The target is a DUF4878 domain-containing protein from Fusobacterium, possibly a single domain of it.

Target sequence: MKKIFILMILGIFLTSCSNIGKREEITLKEKESLIVLIEDIKNNLQKGETELLEKTLIPSIRNNFAKDEIQNINFSKVNIFNSKPKFLGERATNIVGFNVQSSTIYYEVEYQLKNEEWKIVKFKERRR

Starting antibody Fv, numbered sequentially along each chain (H: heavy, L: light): VH: EVQLQQSGPELVKPGASVKVSCKASGYIFTFYAMYWVKQNHGESLEWIAYILPLFSIVFYNQKFQGKATVTLDKSSSTAFMHLNSLTSEDSAVYYCARTDKKEDFWGQGTLVTVSA VL: QAVVTQESALTTSPGETVTLTCRSSTGAVTTSYHVNWVQEKPDHLFSGLIGVTSKRFPGVPARFSGSLTGDKAVLTITGAQTEDEAIYFCALDYKGDRVFGGGTKLTVL

Here is the predicted structure of the unmutated complex.
Amino acid sequence: MKKIFILMILGIFLTSCSNIGKREEITLKEKESLIVLIEDIKNNLQKGETELLEKTLIPSIRNNFAKDEIQNINFSKVNIFNSKPKFLGERATNIVGFNVQSSTIYYEVEYQLKNEEWKIVKFKERRR
Amino acid sequence: EVQLQQSGPELVKPGASVKVSCKASGYIFTFYAMYWVKQNHGESLEWIAYILPLFSIVFYNQKFQGKATVTLDKSSSTAFMHLNSLTSEDSAVYYCARTDKKEDFWGQGTLVTVSA
Amino acid sequence: QAVVTQESALTTSPGETVTLTCRSSTGAVTTSYHVNWVQEKPDHLFSGLIGVTSKRFPGVPARFSGSLTGDKAVLTITGAQTEDEAIYFCALDYKGDRVFGGGTKLTVL
Repeated sequence: MKKIFILMILGIFLTSCSNIGKREEITLKEKESLIVLIEDIKNNLQKGETELLEKTLIPSIRNNFAKDEIQNINFSKVNIFNSKPKFLGERATNIVGFNVQSSTIYYEVEYQLKNEEWKIVKFKERRR
Repeated sequence: EVQLQQSGPELVKPGASVKVSCKASGYIFTFYAMYWVKQNHGESLEWIAYILPLFSIVFYNQKFQGKATVTLDKSSSTAFMHLNSLTSEDSAVYYCARTDKKEDFWGQGTLVTVSA
Repeated sequence: QAVVTQESALTTSPGETVTLTCRSSTGAVTTSYHVNWVQEKPDHLFSGLIGVTSKRFPGVPARFSGSLTGDKAVLTITGAQTEDEAIYFCALDYKGDRVFGGGTKLTVL
């Protein structure tokens, strides 16, 4: 009796451990918070305010240099548009377009939900 | 040591196109802004384009939109500038330059001569 | 569009202090701009002097200083040398958009 209960508890515990560290789905509120964040970043950039974008970038050597270059972008000359995010658990991706004069540049952007906040963890130029 | 090595002089006919290259070395190409500059008749300077390689963004001086096209090859740390539909007014020395808050480096210049 | 104006020519003597100015047609040169100063010597030899309005680049002699004075940017050469004979360009930089001045030819007699 006691040995069977111990094995069943260990079996349940092992099954629970196999699911540790992976959320297969996030709430609608969490999904909506990314959409709101993207719009807030775009609105701030339109006003010449780069701080929210800079805070949203995950710290790295590359992203520290990106912050310097972001401050050198005249966003009044840039039209920013984006696709609807695609969610996979606590990660999301979209396409962000920058229309700069006669050119359009597309970025594939990857987001990660961390401590109830969305961060930009990767961006890569995409050819059409 | 930072170096910006430009392609050699070009002698071309009116209506032709030219491609000027600028190969960067001694630094991480994508971490620094780059500029293309025209020196008219050895005197006045005009910015042609401002390049942010990390983002692949190019801002053009309105005067050069349609005239100049900048492309980047990040794998070779090289910027290219195409000038199309050349006229005698395009005869100049063209420079690439890397400028940031702390340092300023210029290429050696590329002489472009448009002659019938 | 902005026009950046510099003195076309100035003459000084060795040991003298000379001031070169850089003005914008659109109003005062404020701290919202970064002012760059570039020296051109014979054979198209360009050397950056000053970035971010007042910061000397490495290797630039201490006699060169940049500042904002009143409504304009200023390059000051304190104790001019004969080798300072050159053309000096200012550039007003607003978020990567640059406008060069016409350049000042400095003669040192």

All structures and binding effects here are computed predictions that experiments would have to confirm.

## Step 1: H:T30 and H:F31

In CDR-H1, H:T30 grazes target E69, while H:F31 rests against helical target residues R62 and F65. What does H:T30→N/H:F31→P do?

Prediction: The variant binds far worse, with no reliable bound structure. Proline removes an aromatic contact and restricts the backbone, but the two mutations cannot be judged separately.

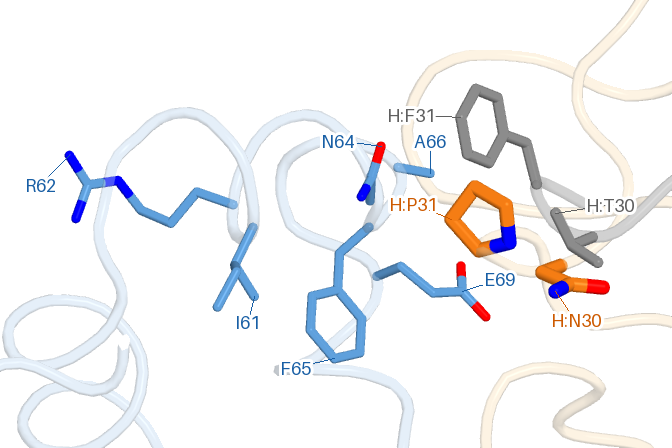
H:T30→N/H:F31→P near target R62, F65 and E69, with old side chains gray, new ones orange and target residues blue. Only one of the repeated predictions is pictured each time, with dashes for its possible hydrogen bonds; some don't hold up in repeat predictions, and the text doesn't count them.

## Step 2: H:L52

H:L52, in CDR-H2, touches target E69 and I73. How does H:L52→H fare?

Prediction: It binds worse. Histidine keeps I73 but trades E69 for target N72, and H:I57 loses target V100. Despite new hydrogen bonds elsewhere, a polar ring seems to fit less well than leucine.

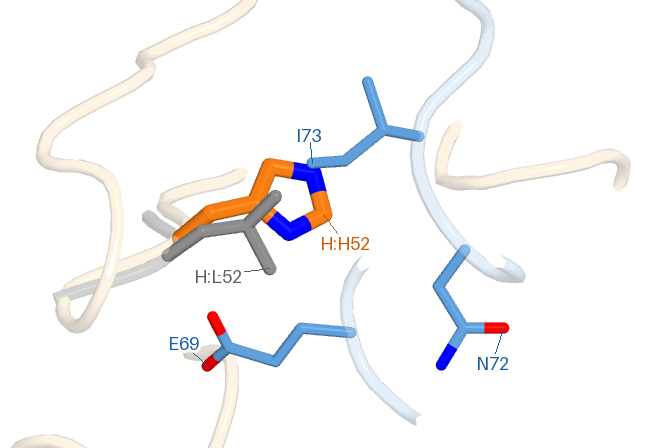
H:L52→H with target E69, N72 and I73.

## Step 3: H:P53

Neighboring H:P53 only brushes target E69. What follows from H:P53→S?

Prediction: Binding is worse. Serine makes no lasting target contact, although H:Q65 gains a hydrogen bond to target Q101. Proline's rigidity may help shape CDR-H2.

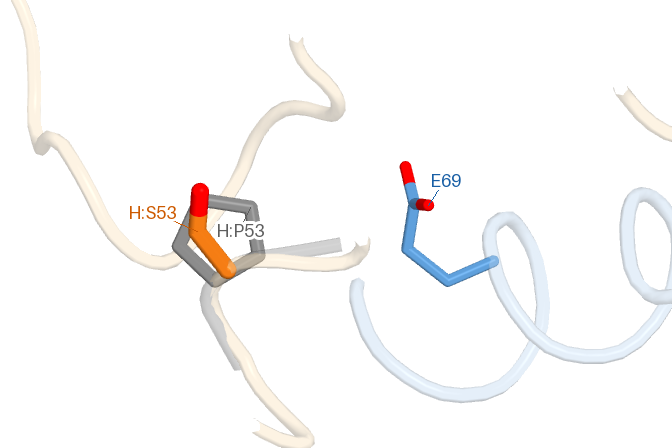
H:P53→S with target E69.

## Step 4: H:L54

H:L54 lies against the target helix at R62 and A66. What is the effect of H:L54→R?

Prediction: The antibody binds far worse and cannot be placed confidently. A long, positive side chain may crowd the helix and repel R62.

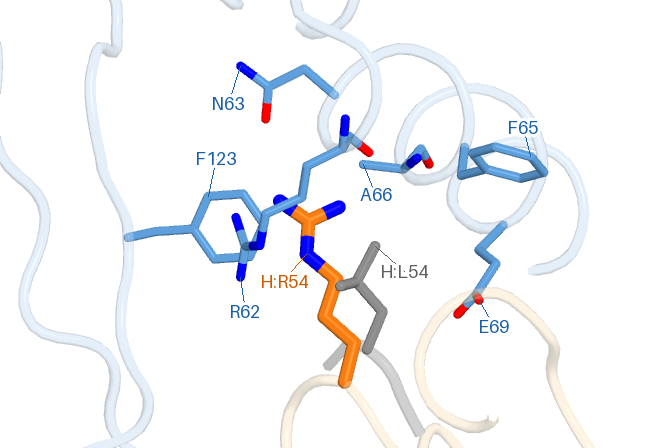
H:L54→R, laid onto the parent's pose, near target R62, A66 and E69.

## Step 5: H:V58

H:V58, also in CDR-H2, has glancing contact with target V100 and Q101. What happens with H:V58→I?

Prediction: It binds better and becomes the parent sequence. Isoleucine makes the same faint contacts, so they do not explain the gain.

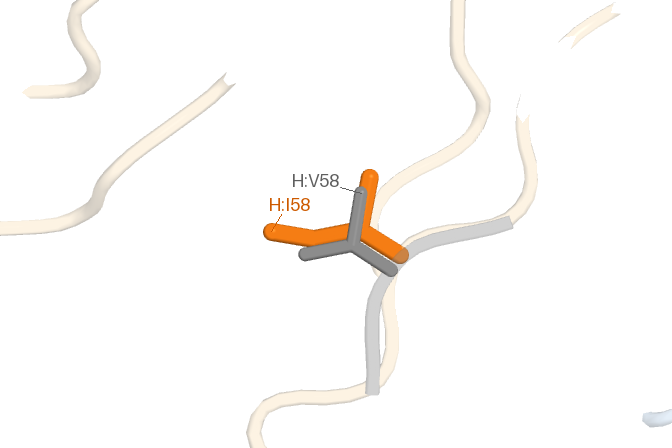
H:V58→I, with no target residue close enough to draw.

## Step 6: H:Y50

The CDR-H2 residue H:Y50 leans on target N72. What does removing its ring through H:Y50→A do?

Prediction: Binding is about the same, and the parent sequence stays. Alanine has no stable target contact, but H:L52 shifts from target E69 to N72, perhaps compensating.

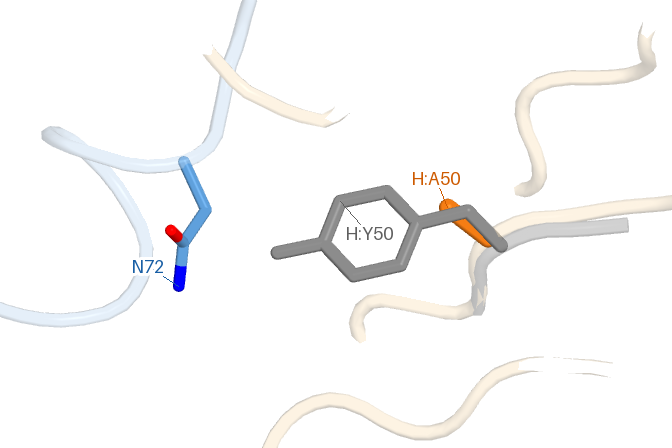
H:Y50→A with target N72.

## Step 7: H:I57

H:I57 meets the hydrophobic target strand residues F98 and V100. How does its isomer compare in H:I57→L?

Prediction: Leucine binds better and joins the parent sequence. It keeps F98 but loses V100, while H:F55 takes over target I73 from H:F59 and H:F31 reaches target I61. Different branching may let the surrounding residues settle more favorably.

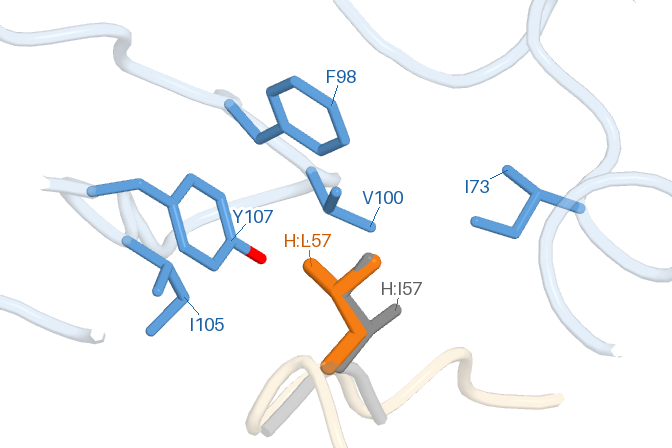
H:I57→L with target I73, F98, V100, I105 and Y107.

## Step 8: H:Y32 and H:D104

H:Y32 in CDR-H1 touches target F65, whereas H:D104 in CDR-H3 has no persistent target contact. What comes of H:Y32→H/H:D104→E?

Prediction: The pair binds better, and both mutations are carried forward. Histidine just skims target E69, glutamate makes no steady contact, and the H:L54 backbone gains a hydrogen bond to target R62. The benefit may be indirect, and neither mutation can be credited alone.

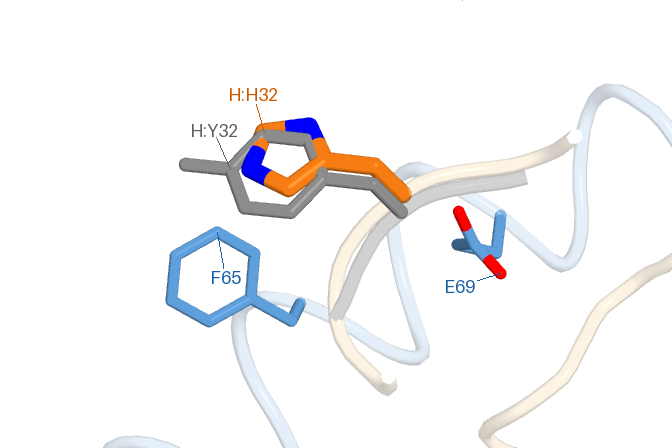
H:Y32→H with target F65 and E69.

## Step 9: H:L57

H:L57 now sits against target F98. What does an amide do here, in H:L57→Q?

Prediction: The variant binds far worse, with no dependable binding arrangement. Burying a polar group against this hydrophobic patch is probably costly.

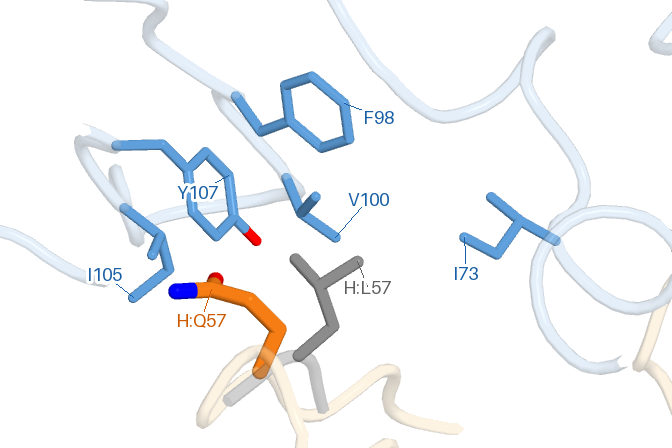
H:L57→Q, laid onto the parent's pose, near target F98, V100 and I105.

## Step 10: H:Y50 and H:F55

H:Y50 now only grazes target N72. H:F55 nestles among target A66, E69, I70, I73, Y107 and F123, and its backbone hydrogen-bonds to Y107. How does H:Y50→F/H:F55→H fare?

Prediction: It binds far worse, and no convincing complex emerges. Since H:Y50 tolerated alanine, polar histidine in this largely hydrophobic pocket is the likelier cause, though it was not tested alone.

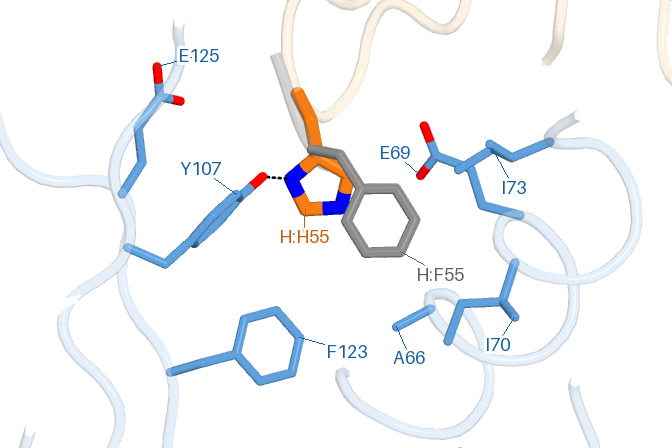
H:F55→H near target A66, I70, I73, Y107 and F123.

## Step 11: L:G96

L:G96, in CDR-L3, lightly touches target N72. What does adding a ring with L:G96→F do?

Prediction: Binding is worse. Phenylalanine reaches target I73, N74 and K77 and forms a backbone hydrogen bond with N72. However, H:F55 loses I73, H:F59 loses K77, and H:L54 loses its hydrogen bond to target R62. The new contacts seem to displace more useful ones.

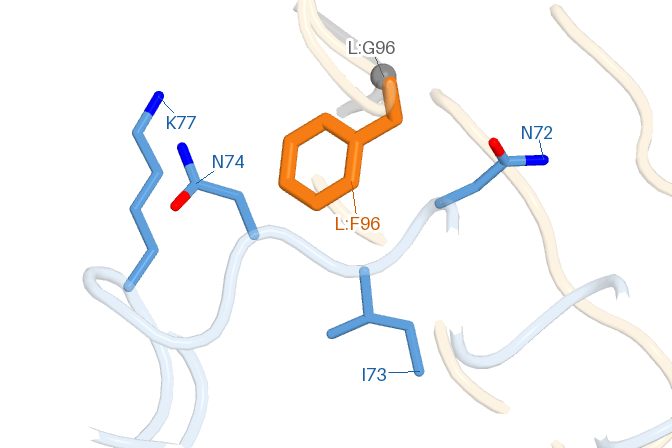
L:G96→F with target N72, I73, N74 and K77.

## Step 12: L:G96

What about adding just a methyl group to this glycine beside target N72, with L:G96→A?

Prediction: Alanine binds far worse. Its backbone hydrogen-bonds to N72, but H:F31 loses target I61, and H:L54 loses target F65 and its hydrogen bond to R62. Since the larger phenylalanine costs less, glycine's backbone freedom may matter more than size.

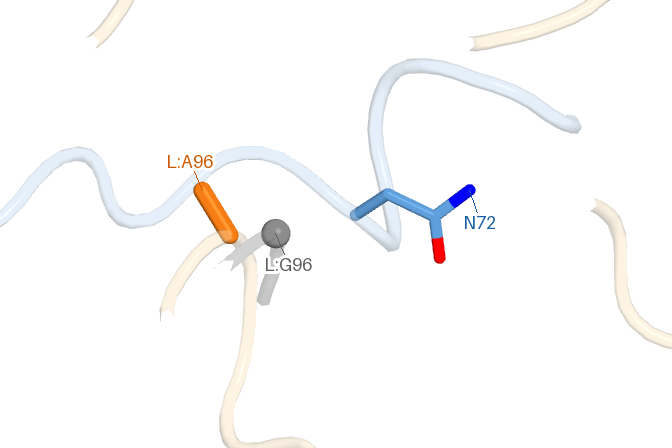
L:G96→A with target N72.

## Step 13: H:L57

How does flexible methionine compare with leucine against target F98, in H:L57→M?

Prediction: It binds worse. Methionine touches target I73 and V100 as well as F98, but hydrogen bonds from H:L54 to target R62 and H:Q65 to target Q101 disappear. Hydrophobic character alone seems insufficient, with shape also counting.

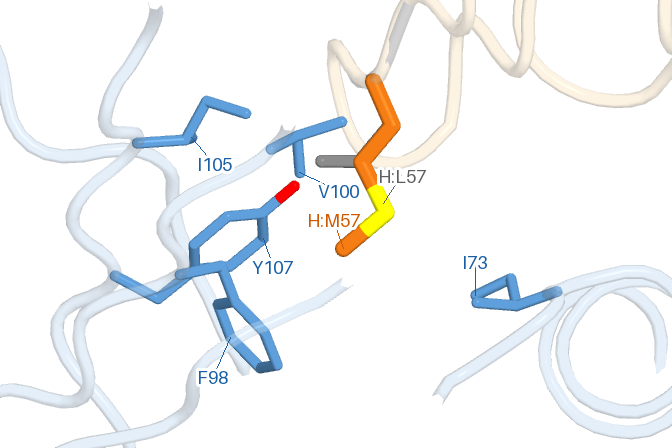
H:L57→M with target I73, F98, V100, I105 and Y107.

## Step 14: H:F59

H:F59, in CDR-H2, covers target K77, V78 and V100. What results from H:F59→M?

Prediction: The antibody binds far worse. Methionine merely brushes target N72, V100 and Q101, and H:L57 slips from target F98 to I73. The broad ring probably fills this surface and supports its neighbor.

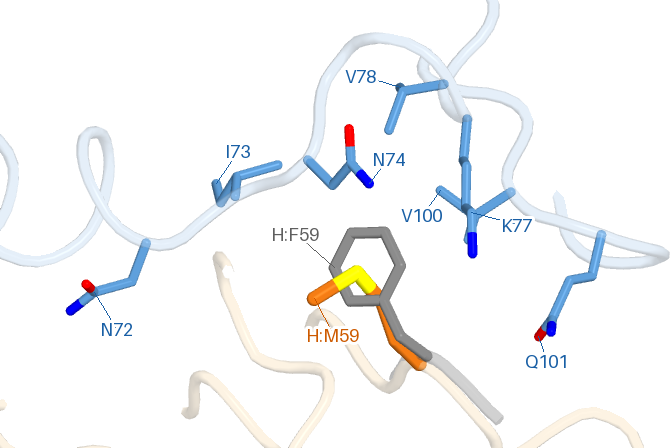
H:F59→M near target K77, V78, V100 and Q101.

## Step 15: L:G96

What happens when L:G96→L replaces glycine's faint contact with target N72 with a branched side chain?

Prediction: Leucine binds far worse. It rests on N72, and L:K95 gains a hydrogen bond to the backbone of target Q71, but H:F31 loses target I61 and H:L54 its hydrogen bond to target R62. This again suggests the loop needs glycine's flexibility.

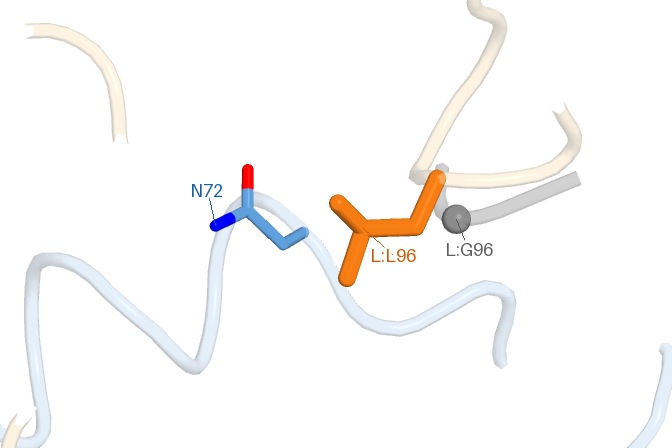
L:G96→L with target N72.

## What this target wants

The best design comes from step 8 and carries H:Y32→H/H:I57→L/H:V58→I/H:D104→E. It has a confidently modelled interface and is predicted to bind far better than the starting antibody.

Final sequence: VH: EVQLQQSGPELVKPGASVKVSCKASGYIFTFHAMYWVKQNHGESLEWIAYILPLFSLIFYNQKFQGKATVTLDKSSSTAFMHLNSLTSEDSAVYYCARTDKKEEFWGQGTLVTVSA VL: QAVVTQESALTTSPGETVTLTCRSSTGAVTTSYHVNWVQEKPDHLFSGLIGVTSKRFPGVPARFSGSLTGDKAVLTITGAQTEDEAIYFCALDYKGDRVFGGGTKLTVL

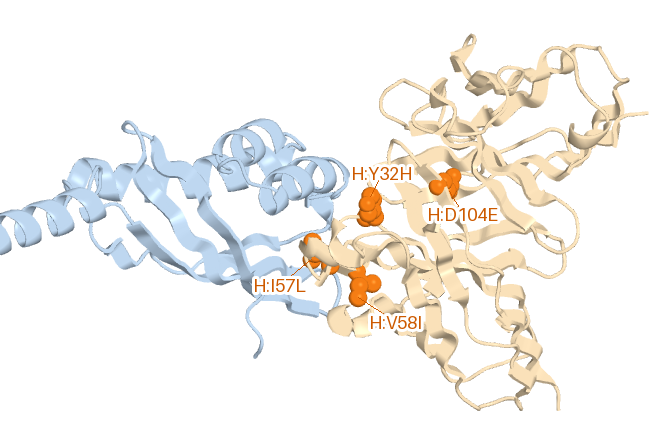
The whole final complex, with the target pale blue, the antibody pale orange and the mutated side chains as orange spheres.

The predictions favor a hydrophobic CDR-H2 spanning the target's helix and strands. H:F55 fills the pocket around target I70, Y107 and F123, and aromatic H:F59 covers target K77, V78 and V100. Leucine suits H:52 beside target I73, H:54 along the helix, and H:57 against target F98. Proline is preferred at H:53 and isoleucine at H:58, while H:F31 adds contact with target I61 and F65. The H:Y50 ring appears dispensable, and H:H32 and H:E104 are supported only as a pair.

Polar contacts, not tested by mutation, surround this core: H:S56 with target E125, H:Y60 and H:Q65 with target Q101, H:K101 with target Q71, and a salt bridge between L:D97 and target K77.

The predictions argue against polar or charged replacements for the hydrophobic CDR-H2 contacts, methionine at H:57 or H:59, and replacing glycine at L:96, where added contacts come at the expense of the heavy chain's fit.